Interviewer: How does a small protein grip a site where oily side chains lie among lysines and asparagines, covering the former while giving the latter polar partners? That is the problem for an 83-residue minibinder against a sulfurtransferase from unclassified Enterobacteriaceae.

The target, possibly one domain of the protein: MNKKINEWNTHIAKKLAIQENIILTTEHLEIIYIFKQLYNKFHTLPNMVILVNVIKNKYGILKGNSIYIHKLFPNGAIRQIAYISGLKEITVCL

The starting binder: PSPSAEPLFFLQRVSKMTLLEDLLSSMRSAIKNGAEDTSRIVRRGYEALSKVDLTGLSDSERAKVGFDELIKALLIDIESDDN

Computed backbone of the complex, before any changes:
Amino acid sequence: MNKKINEWNTHIAKKLAIQENIILTTEHLEIIYIFKQLYNKFHTLPNMVILVNVIKNKYGILKGNSIYIHKLFPNGAIRQIAYISGLKEITVCL
Amino acid sequence: PSPSAEPLFFLQRVSKMTLLEDLLSSMRSAIKNGAEDTSRIVRRGYEALSKVDLTGLSDSERAKVGFDELIKALLIDIESDDN
Repeated sequence: MNKKINEWNTHIAKKLAIQENIILTTEHLEIIYIFKQLYNKFHTLPNMVILVNVIKNKYGILKGNSIYIHKLFPNGAIRQIAYISGLKEITVCL
Repeated sequence: PSPSAEPLFFLQRVSKMTLLEDLLSSMRSAIKNGAEDTSRIVRRGYEALSKVDLTGLSDSERAKVGFDELIKALLIDIESDDN
């Protein structure tokens, strides 16, 4: 049931990122967008391996690696990305 | 020298690689034949990858199971619907 309208945009993402001590950049948004596309299509959270490798295939090896993603999201990358994507309920389950 | 030789961990990894190889074989066949079920097979591949603990798999092990081909198919699938 989808009572919450999915009113996600970059303004909302920036506010959520501040709560995680992250200043959003275009590079963050590239990763968040891929994450959201995967989740919206398949209804299952990607793990780090999937996410890193999808980024690698779209943006190249310099961005598609775990070091780069952990640099952008340093405190539990999948959890932080999910939170900033507006998926608060999922991040609490773990 | 590292304490790295755990036979049980290796067997679990081999089992997961076999599952991925089976899914990839089905996906390659569906793509090659232009099957209408390609999106469904890609979804199954994504679900299997999400459930399998791939932490610790080397890049060479991922290449052996055709991991990059599955990832490429995932990217094509998500972009074909939304963009």

Designer: It begins with helix 4. Binder Phe67, Ile71 and Leu75 lie along target Asn53, Val54, Asn57 and Lys58. Binder Leu74 meets target Phe42, and binder Ile78 meets target Gln37, Leu38 and Lys41. Salt bridges join binder Asp77 and Asp81 to target Lys41, and binder Glu79 to target Lys58. All structures and binding effects here are predictions and may be mistaken.

Interviewer: With the start as the running best, what comes of mutating binder Tyr46 to Leu, Leu49 to Trp and Asp68 to His?

Designer: Predicted affinity decreases sharply. None of the original residues holds the target steadily, and the mutant cannot be placed reliably, so contacts don't explain the loss.

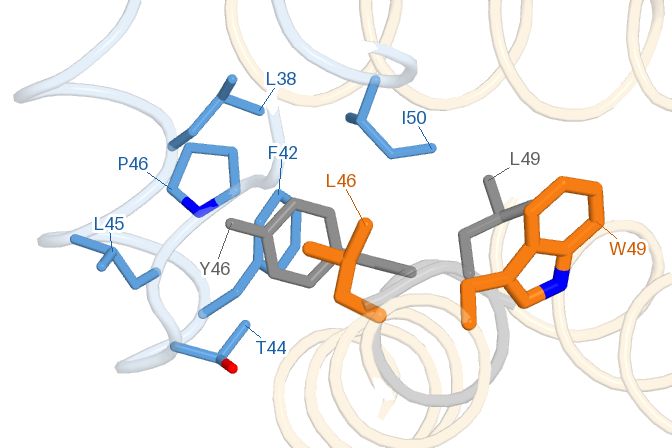
Tyr46 to Leu and Leu49 to Trp, old side chains gray and new ones orange, with target residues including Phe42 and Pro46 in blue. Here and below, any dashes link polar atoms that lie close in one sampled model; some don't hold up in repeat predictions, and the text doesn't count them.

Interviewer: Ser50 to Arg, Ile71 to Pro and Glu79 to Asp?

Designer: The calculation strongly disfavors it, leaving its pose uncertain. Binder Ile71 normally rests against target Asn53, Val54 and Asn57. Proline may distort helix 4, while the shorter aspartate may struggle to reach target Lys58.

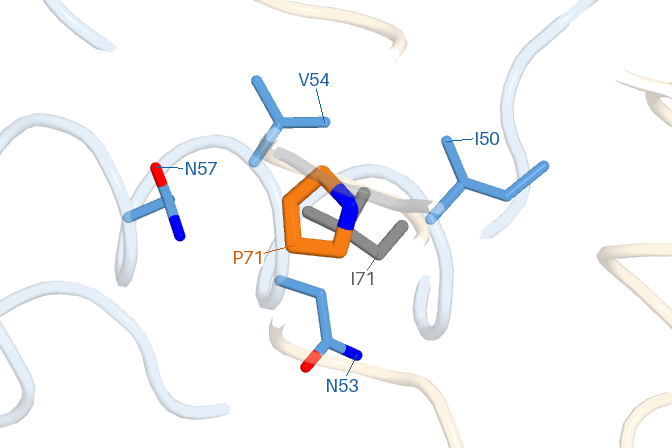
Ile71 to Pro, with target Asn53, Val54 and Asn57.

Interviewer: What about Ser50 to Ile, Phe67 to Leu and Asn83 to Thr?

Designer: The modelled interaction gets weaker. Of these binder residues, only Phe67 starts with a steady partner, target Asn53. Leucine may cover it less well than a flat ring, though there is no dependable structure to check.

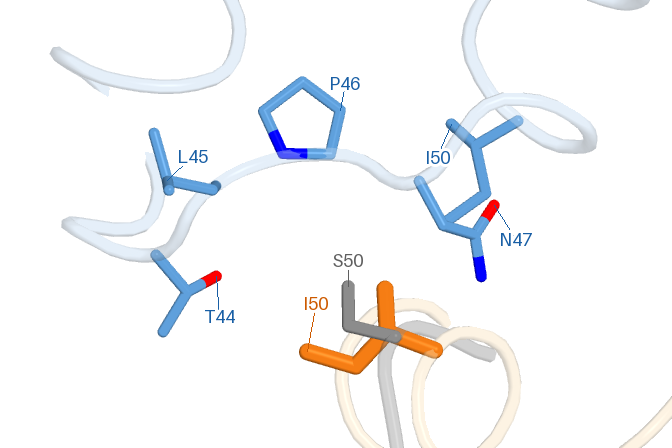
Ser50 to Ile, with target Thr44, Leu45 and Pro46.

Interviewer: And Phe67 to Tyr, Ile71 to Val and Ile78 to Ala?

Designer: Predicted affinity falls a long way. All are packing positions on helix 4. The new arrangement is unresolved, but trimming both isoleucines plausibly leaves gaps over target Val54 and Leu38.

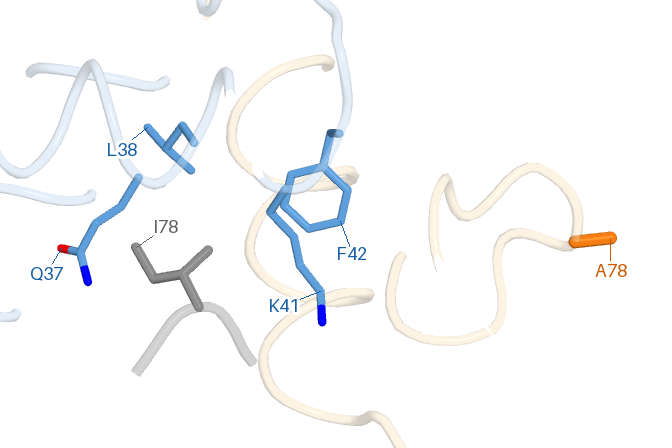
Ile78 to Ala laid onto the earlier pose, with target Gln37, Leu38 and Lys41.

Interviewer: How do Lys16 to Pro, Leu19 to Ser and Glu47 to Asp fare?

Designer: Predicted affinity is about unchanged. These loop and helix 3 positions make no lasting target contact before or after, which may explain their tolerance. Ties, like losses, are not carried forward.

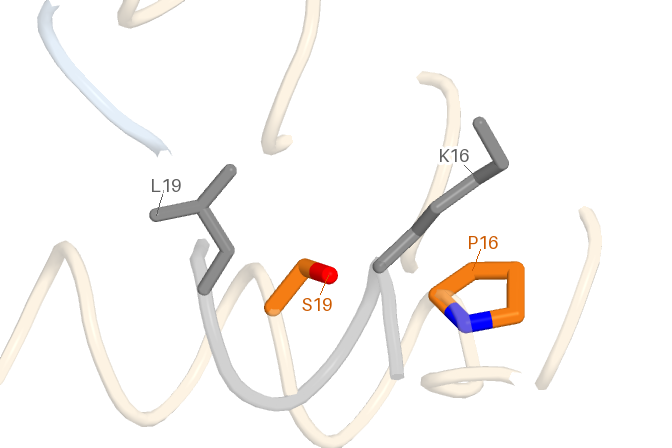
Leu19 to Ser and Lys16 to Pro, the old binder laid onto the new pose, with no target residue near enough to draw.

Interviewer: Leu20 to Phe, Asp68 to Asn and Asp77 to Glu?

Designer: The calculation has no real preference. Binder Glu77 keeps the packing and salt bridge with target Lys41, while the other mutated positions stay unengaged. Binder Val42 now touches target Phe42, whose backbone also hydrogen-bonds to binder Arg43, without net benefit.

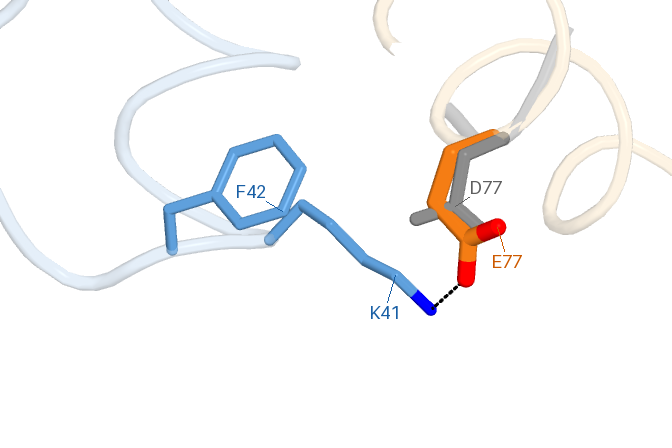
Asp77 to Glu, with target Lys41 and Phe42.

Interviewer: Suppose Asp77 to Glu comes with Ser2 to Asn and Lys16 to Pro.

Designer: The modelled interaction holds level. Binder Glu77 loses the packing against target Lys41 but retains the salt bridge, so either acid seems to serve. Binder Val42 again reaches target Phe42, and the loop mutations find no steady partner.

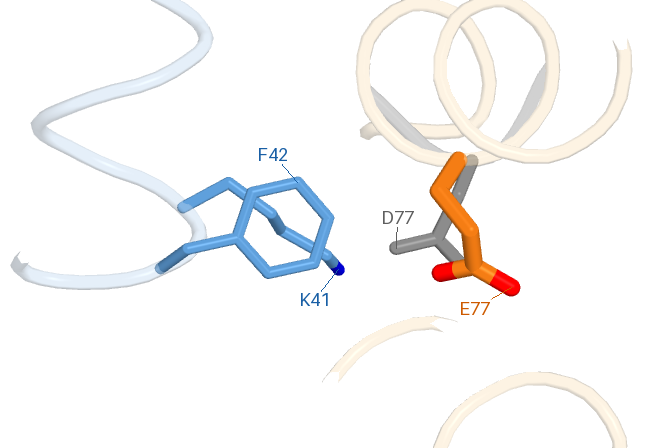
Asp77 to Glu, shown beside target Lys41 and Phe42.

Interviewer: What of Ser50 to Thr, Leu74 to Met and Glu79 to Gln?

Designer: That mutant is disfavored by the calculation, and its placement is doubtful. Neutral glutamine cannot keep the salt bridge to target Lys58, and flexible methionine may fit target Phe42 less snugly than leucine.

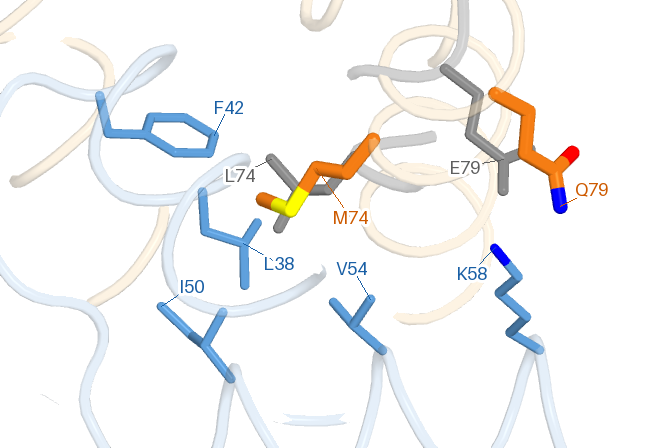
Leu74 to Met and Glu79 to Gln, with target Leu38, Phe42 and Lys58.

Interviewer: Arg43 to Lys, Phe67 to Met and Glu79 to Gln?

Designer: Predicted affinity decreases. The binder gives up both the ring against target Asn53 and the charge facing target Lys58. Either could matter, and no trustworthy pose emerges to help decide.

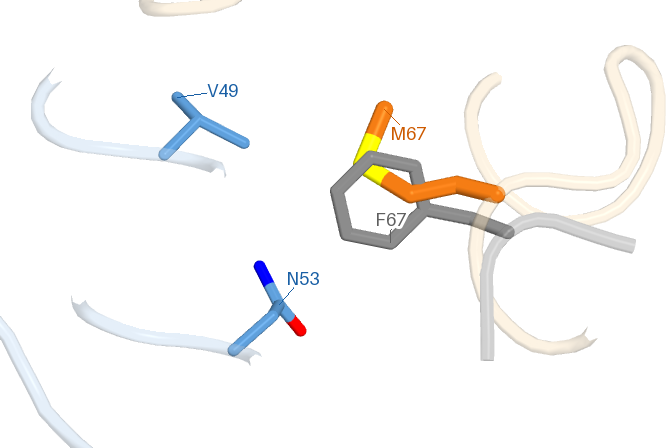
Phe67 to Met, with target Val49 and Asn53.

Interviewer: What happens with Ser50 to Trp, Leu75 to Gln and Asp77 to Trp?

Designer: Predicted affinity stays much the same. Unlike serine, binder Trp50 reaches from helix 3 across target Phe42, Thr44, Leu45, Pro46 and Ile50, hydrogen-bonding to that leucine's backbone. Binder Gln75 lies against target Val54 and Lys58 and hydrogen-bonds to target Asn57. Binder Trp77 covers target Lys41 and Phe42 but forfeits the salt bridge. Gains and losses may cancel, and the start remains the running best.

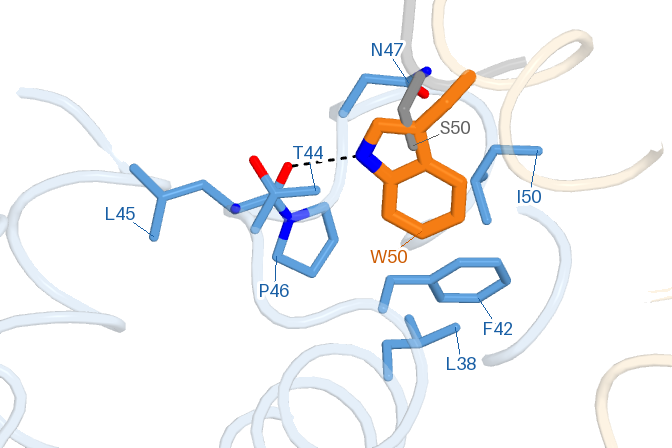
Ser50 to Trp, with target Phe42, Thr44, Leu45, Pro46 and Ile50.

Interviewer: Glu79 to Gln, Asp81 to Asn and Asp82 to Glu?

Designer: The modelled interaction weakens, with no clear pose. Amides replace the acids that pair with target Lys58 and Lys41, whereas binder Asp82 only grazes target Gln37. Lost charge pairing at the end of helix 4 is the likelier cause.

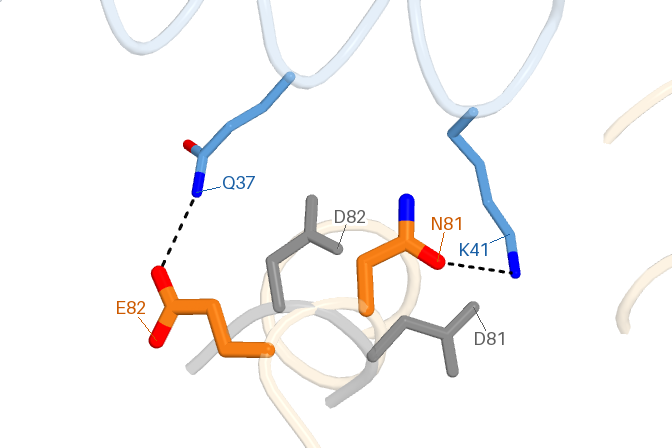
Asp82 to Glu and Asp81 to Asn, with target Gln37 and Lys41.

Interviewer: How about Ile71 to Gln, Leu75 to Asp and Ile78 to Thr?

Designer: It is heavily disfavored by the calculation. Much of helix 4's oily face turns polar, and the complex is left undefined. Burying polar groups against target Val54 and Leu38 would probably strip away their water with little in return.

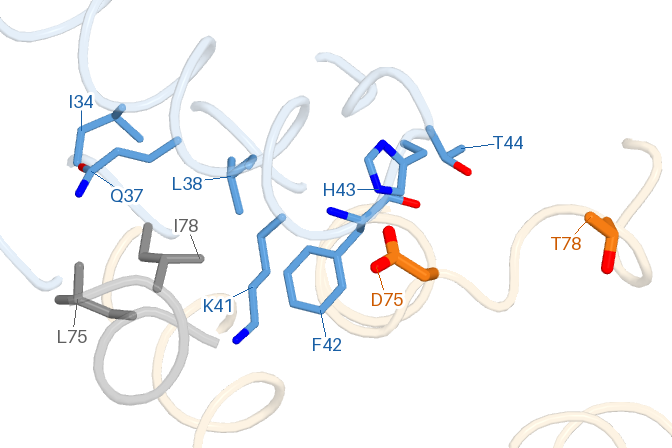
Ile78 to Thr and Leu75 to Asp laid onto the earlier pose, with target Gln37, Leu38, Lys41 and Phe42.

Interviewer: Ser50 to Arg, Ile71 to Asp and Asp77 to Leu?

Designer: Predicted affinity drops steeply. The new contacts are unknown, but in the old arrangement binder Asp71 would press a charge against target Val54, and binder Leu77 could form no salt bridge with target Lys41.

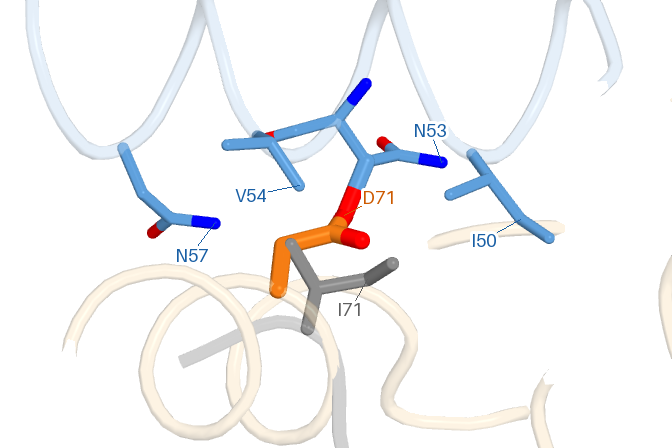
Ile71 to Asp, with target Asn53, Val54 and Asn57.

Interviewer: And Arg43 to Trp, Glu79 to Asp and Asp81 to Trp?

Designer: The modelled interaction gets much weaker. An acid facing target Lys41 becomes a bulky ring, and the one facing target Lys58 is shortened. Both pairings may suffer, although the geometry is too uncertain to tell.

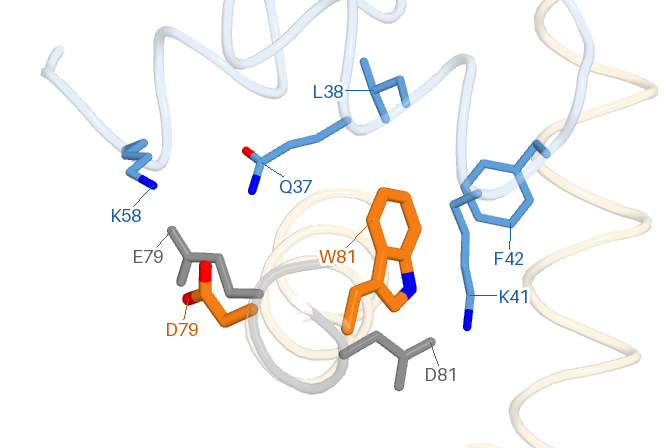
Asp81 to Trp and Glu79 to Asp, with target Gln37, Lys41 and Lys58.

Interviewer: What follows from Tyr46 to Arg, Arg62 to Tyr and Ile78 to Val?

Designer: A large decrease in predicted affinity, and no settled pose. Only binder Ile78 starts in steady contact, and valine may fill less space beside target Leu38. The other mutations could instead disturb the binder's own helices.

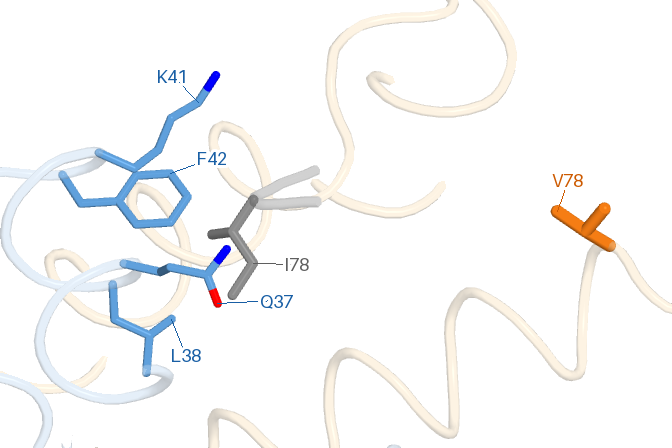
Ile78 to Val laid onto the earlier pose, with target Gln37, Leu38 and Lys41.

Interviewer: Leu49 to Asp, Leu54 to Val and Leu75 to Phe?

Designer: The calculation disfavors it by a wide margin. A ring at binder position 75 might crowd target Asn57 and Lys58, or the new charge in helix 3 might unsettle the fold. Without a credible structure, both are conjecture.

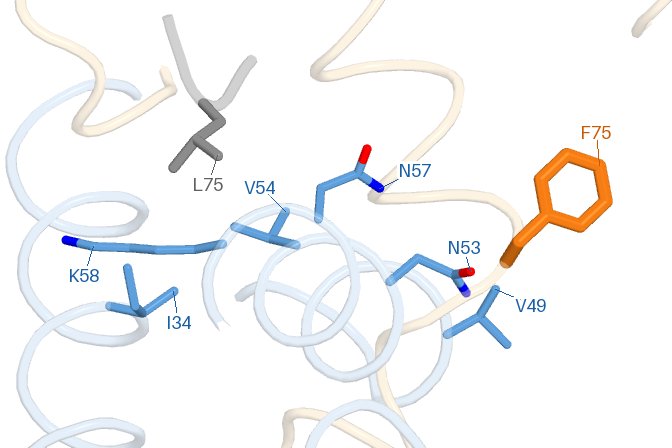
Leu75 to Phe laid onto the earlier pose, with target Val54, Asn57 and Lys58.

Interviewer: What about Phe9 to Val, Ser15 to Ala and Asp37 to Glu?

Designer: Predicted affinity increases greatly, making this the running best. None of the old residues has a steady target contact, but now the pose shifts. Binder Glu37, on helix 3, lies against target Phe42. On helix 1, binder Val9 and Ala15 just brush target Thr44 and Val49, respectively.

Their neighbors do more: binder Pro7 settles on target Phe42, and binder Leu8 on target Leu38 and Phe42. Smaller side chains may let helix 1 approach this hydrophobic patch while glutamate adds reach, but no single mutation can take the credit.

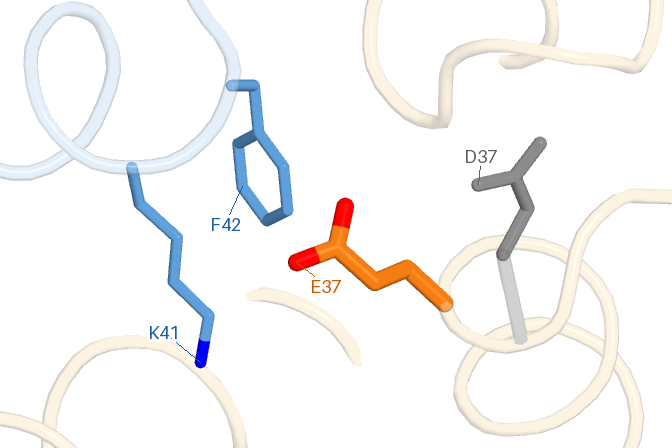
Asp37 to Glu, the old binder laid onto the new pose, with target Lys41 and Phe42.

Interviewer: On that background, Pro1 to Asn, Glu6 to Asn and Asp68 to Asn?

Designer: The modelled interaction gets stronger, and all three join the running best. In the binder's opening loop, Glu6 merely skims target Phe42 and Thr44, whereas Asn6 hydrogen-bonds to that threonine. An amide, able to donate or accept, may suit it better. Binder Asn68 keeps the aspartate's hydrogen bond to target Asn57, and binder position 1 stays unengaged. That points to Asn6 without isolating it.

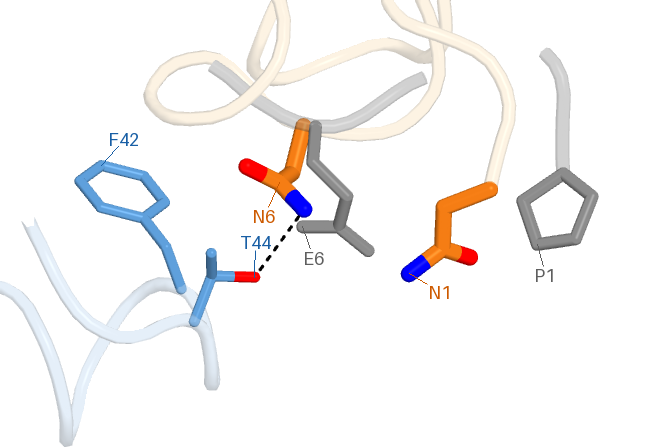
Glu6 to Asn and Pro1 to Asn, with target Phe42 and Thr44.

Interviewer: And Thr18 to Ser, Asp77 to Ala and Ser80 to Ala?

Designer: Predicted affinity hardly moves, so these are not kept. Binder position 77 loses its salt bridge and backbone hydrogen bond with target Lys41, leaving only a light touch. Binder Glu37 picks up a salt bridge to that lysine, perhaps compensating. The other mutated positions have no steady partner either way.

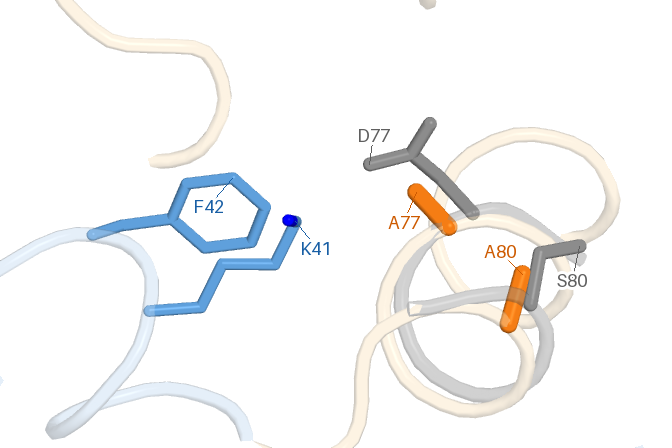
Asp77 to Ala and Ser80 to Ala, with target Lys41 and Phe42.

Interviewer: Which design comes out best overall?

Designer: The one combining Phe9 to Val, Ser15 to Ala and Asp37 to Glu with Pro1 to Asn, Glu6 to Asn and Asp68 to Asn. Its predicted affinity is far above the start's, and its interface is modelled with confidence.

Its sequence: NSPSANPLVFLQRVAKMTLLEDLLSSMRSAIKNGAEETSRIVRRGYEALSKVDLTGLSDSERAKVGFNELIKALLIDIESDDN

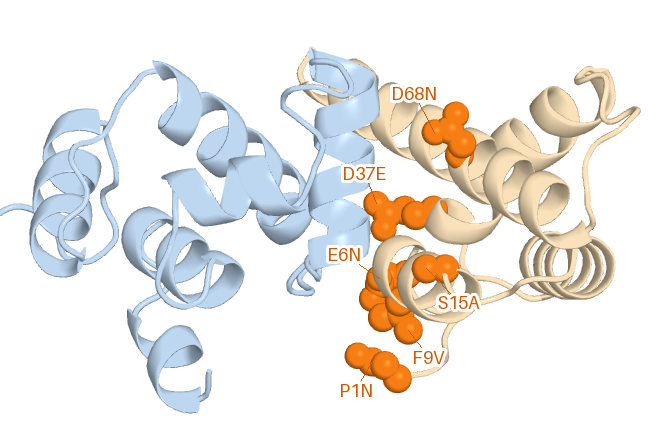
The whole final complex, target pale blue and binder pale orange, with side chains that differ from the start as orange spheres.

Interviewer: So what does this target want from a binder?

Designer: The predictions favor surrounding target Phe42, mostly with nonpolar side chains. Binder Pro7, Leu8, Glu37, Ile41, Leu74 and Ile78 all meet it, and both leucines and Ile78 also cover target Leu38. Binder Phe67, Ile71 and Leu75 extend the hydrophobic face along target Val49, Asn53, Val54, Asn57 and Lys58. Smaller residues at binder positions 9 and 15 are favored together with Glu37.

Around that core, the favored design offers amides and acids. Binder Asn6 hydrogen-bonds to target Thr44, binder Gln12 to the backbone of target Asn47, and binder Asn68 to target Asn57. Binder Glu79 pairs with target Lys58, and binder Asp81 and the replaceable Asp77 with target Lys41. Binder Arg40 puts a like charge near that lysine, an untested liability.

The predictions disfavor mutants that shrink binder Ile71 or Ile78, make them polar, put proline at 71, remove the ring at 67, or shorten or neutralize Glu79. Those mutations always come with others, so each warning is an inference. Extra contacts alone, such as those of binder Trp50, need not raise predicted affinity.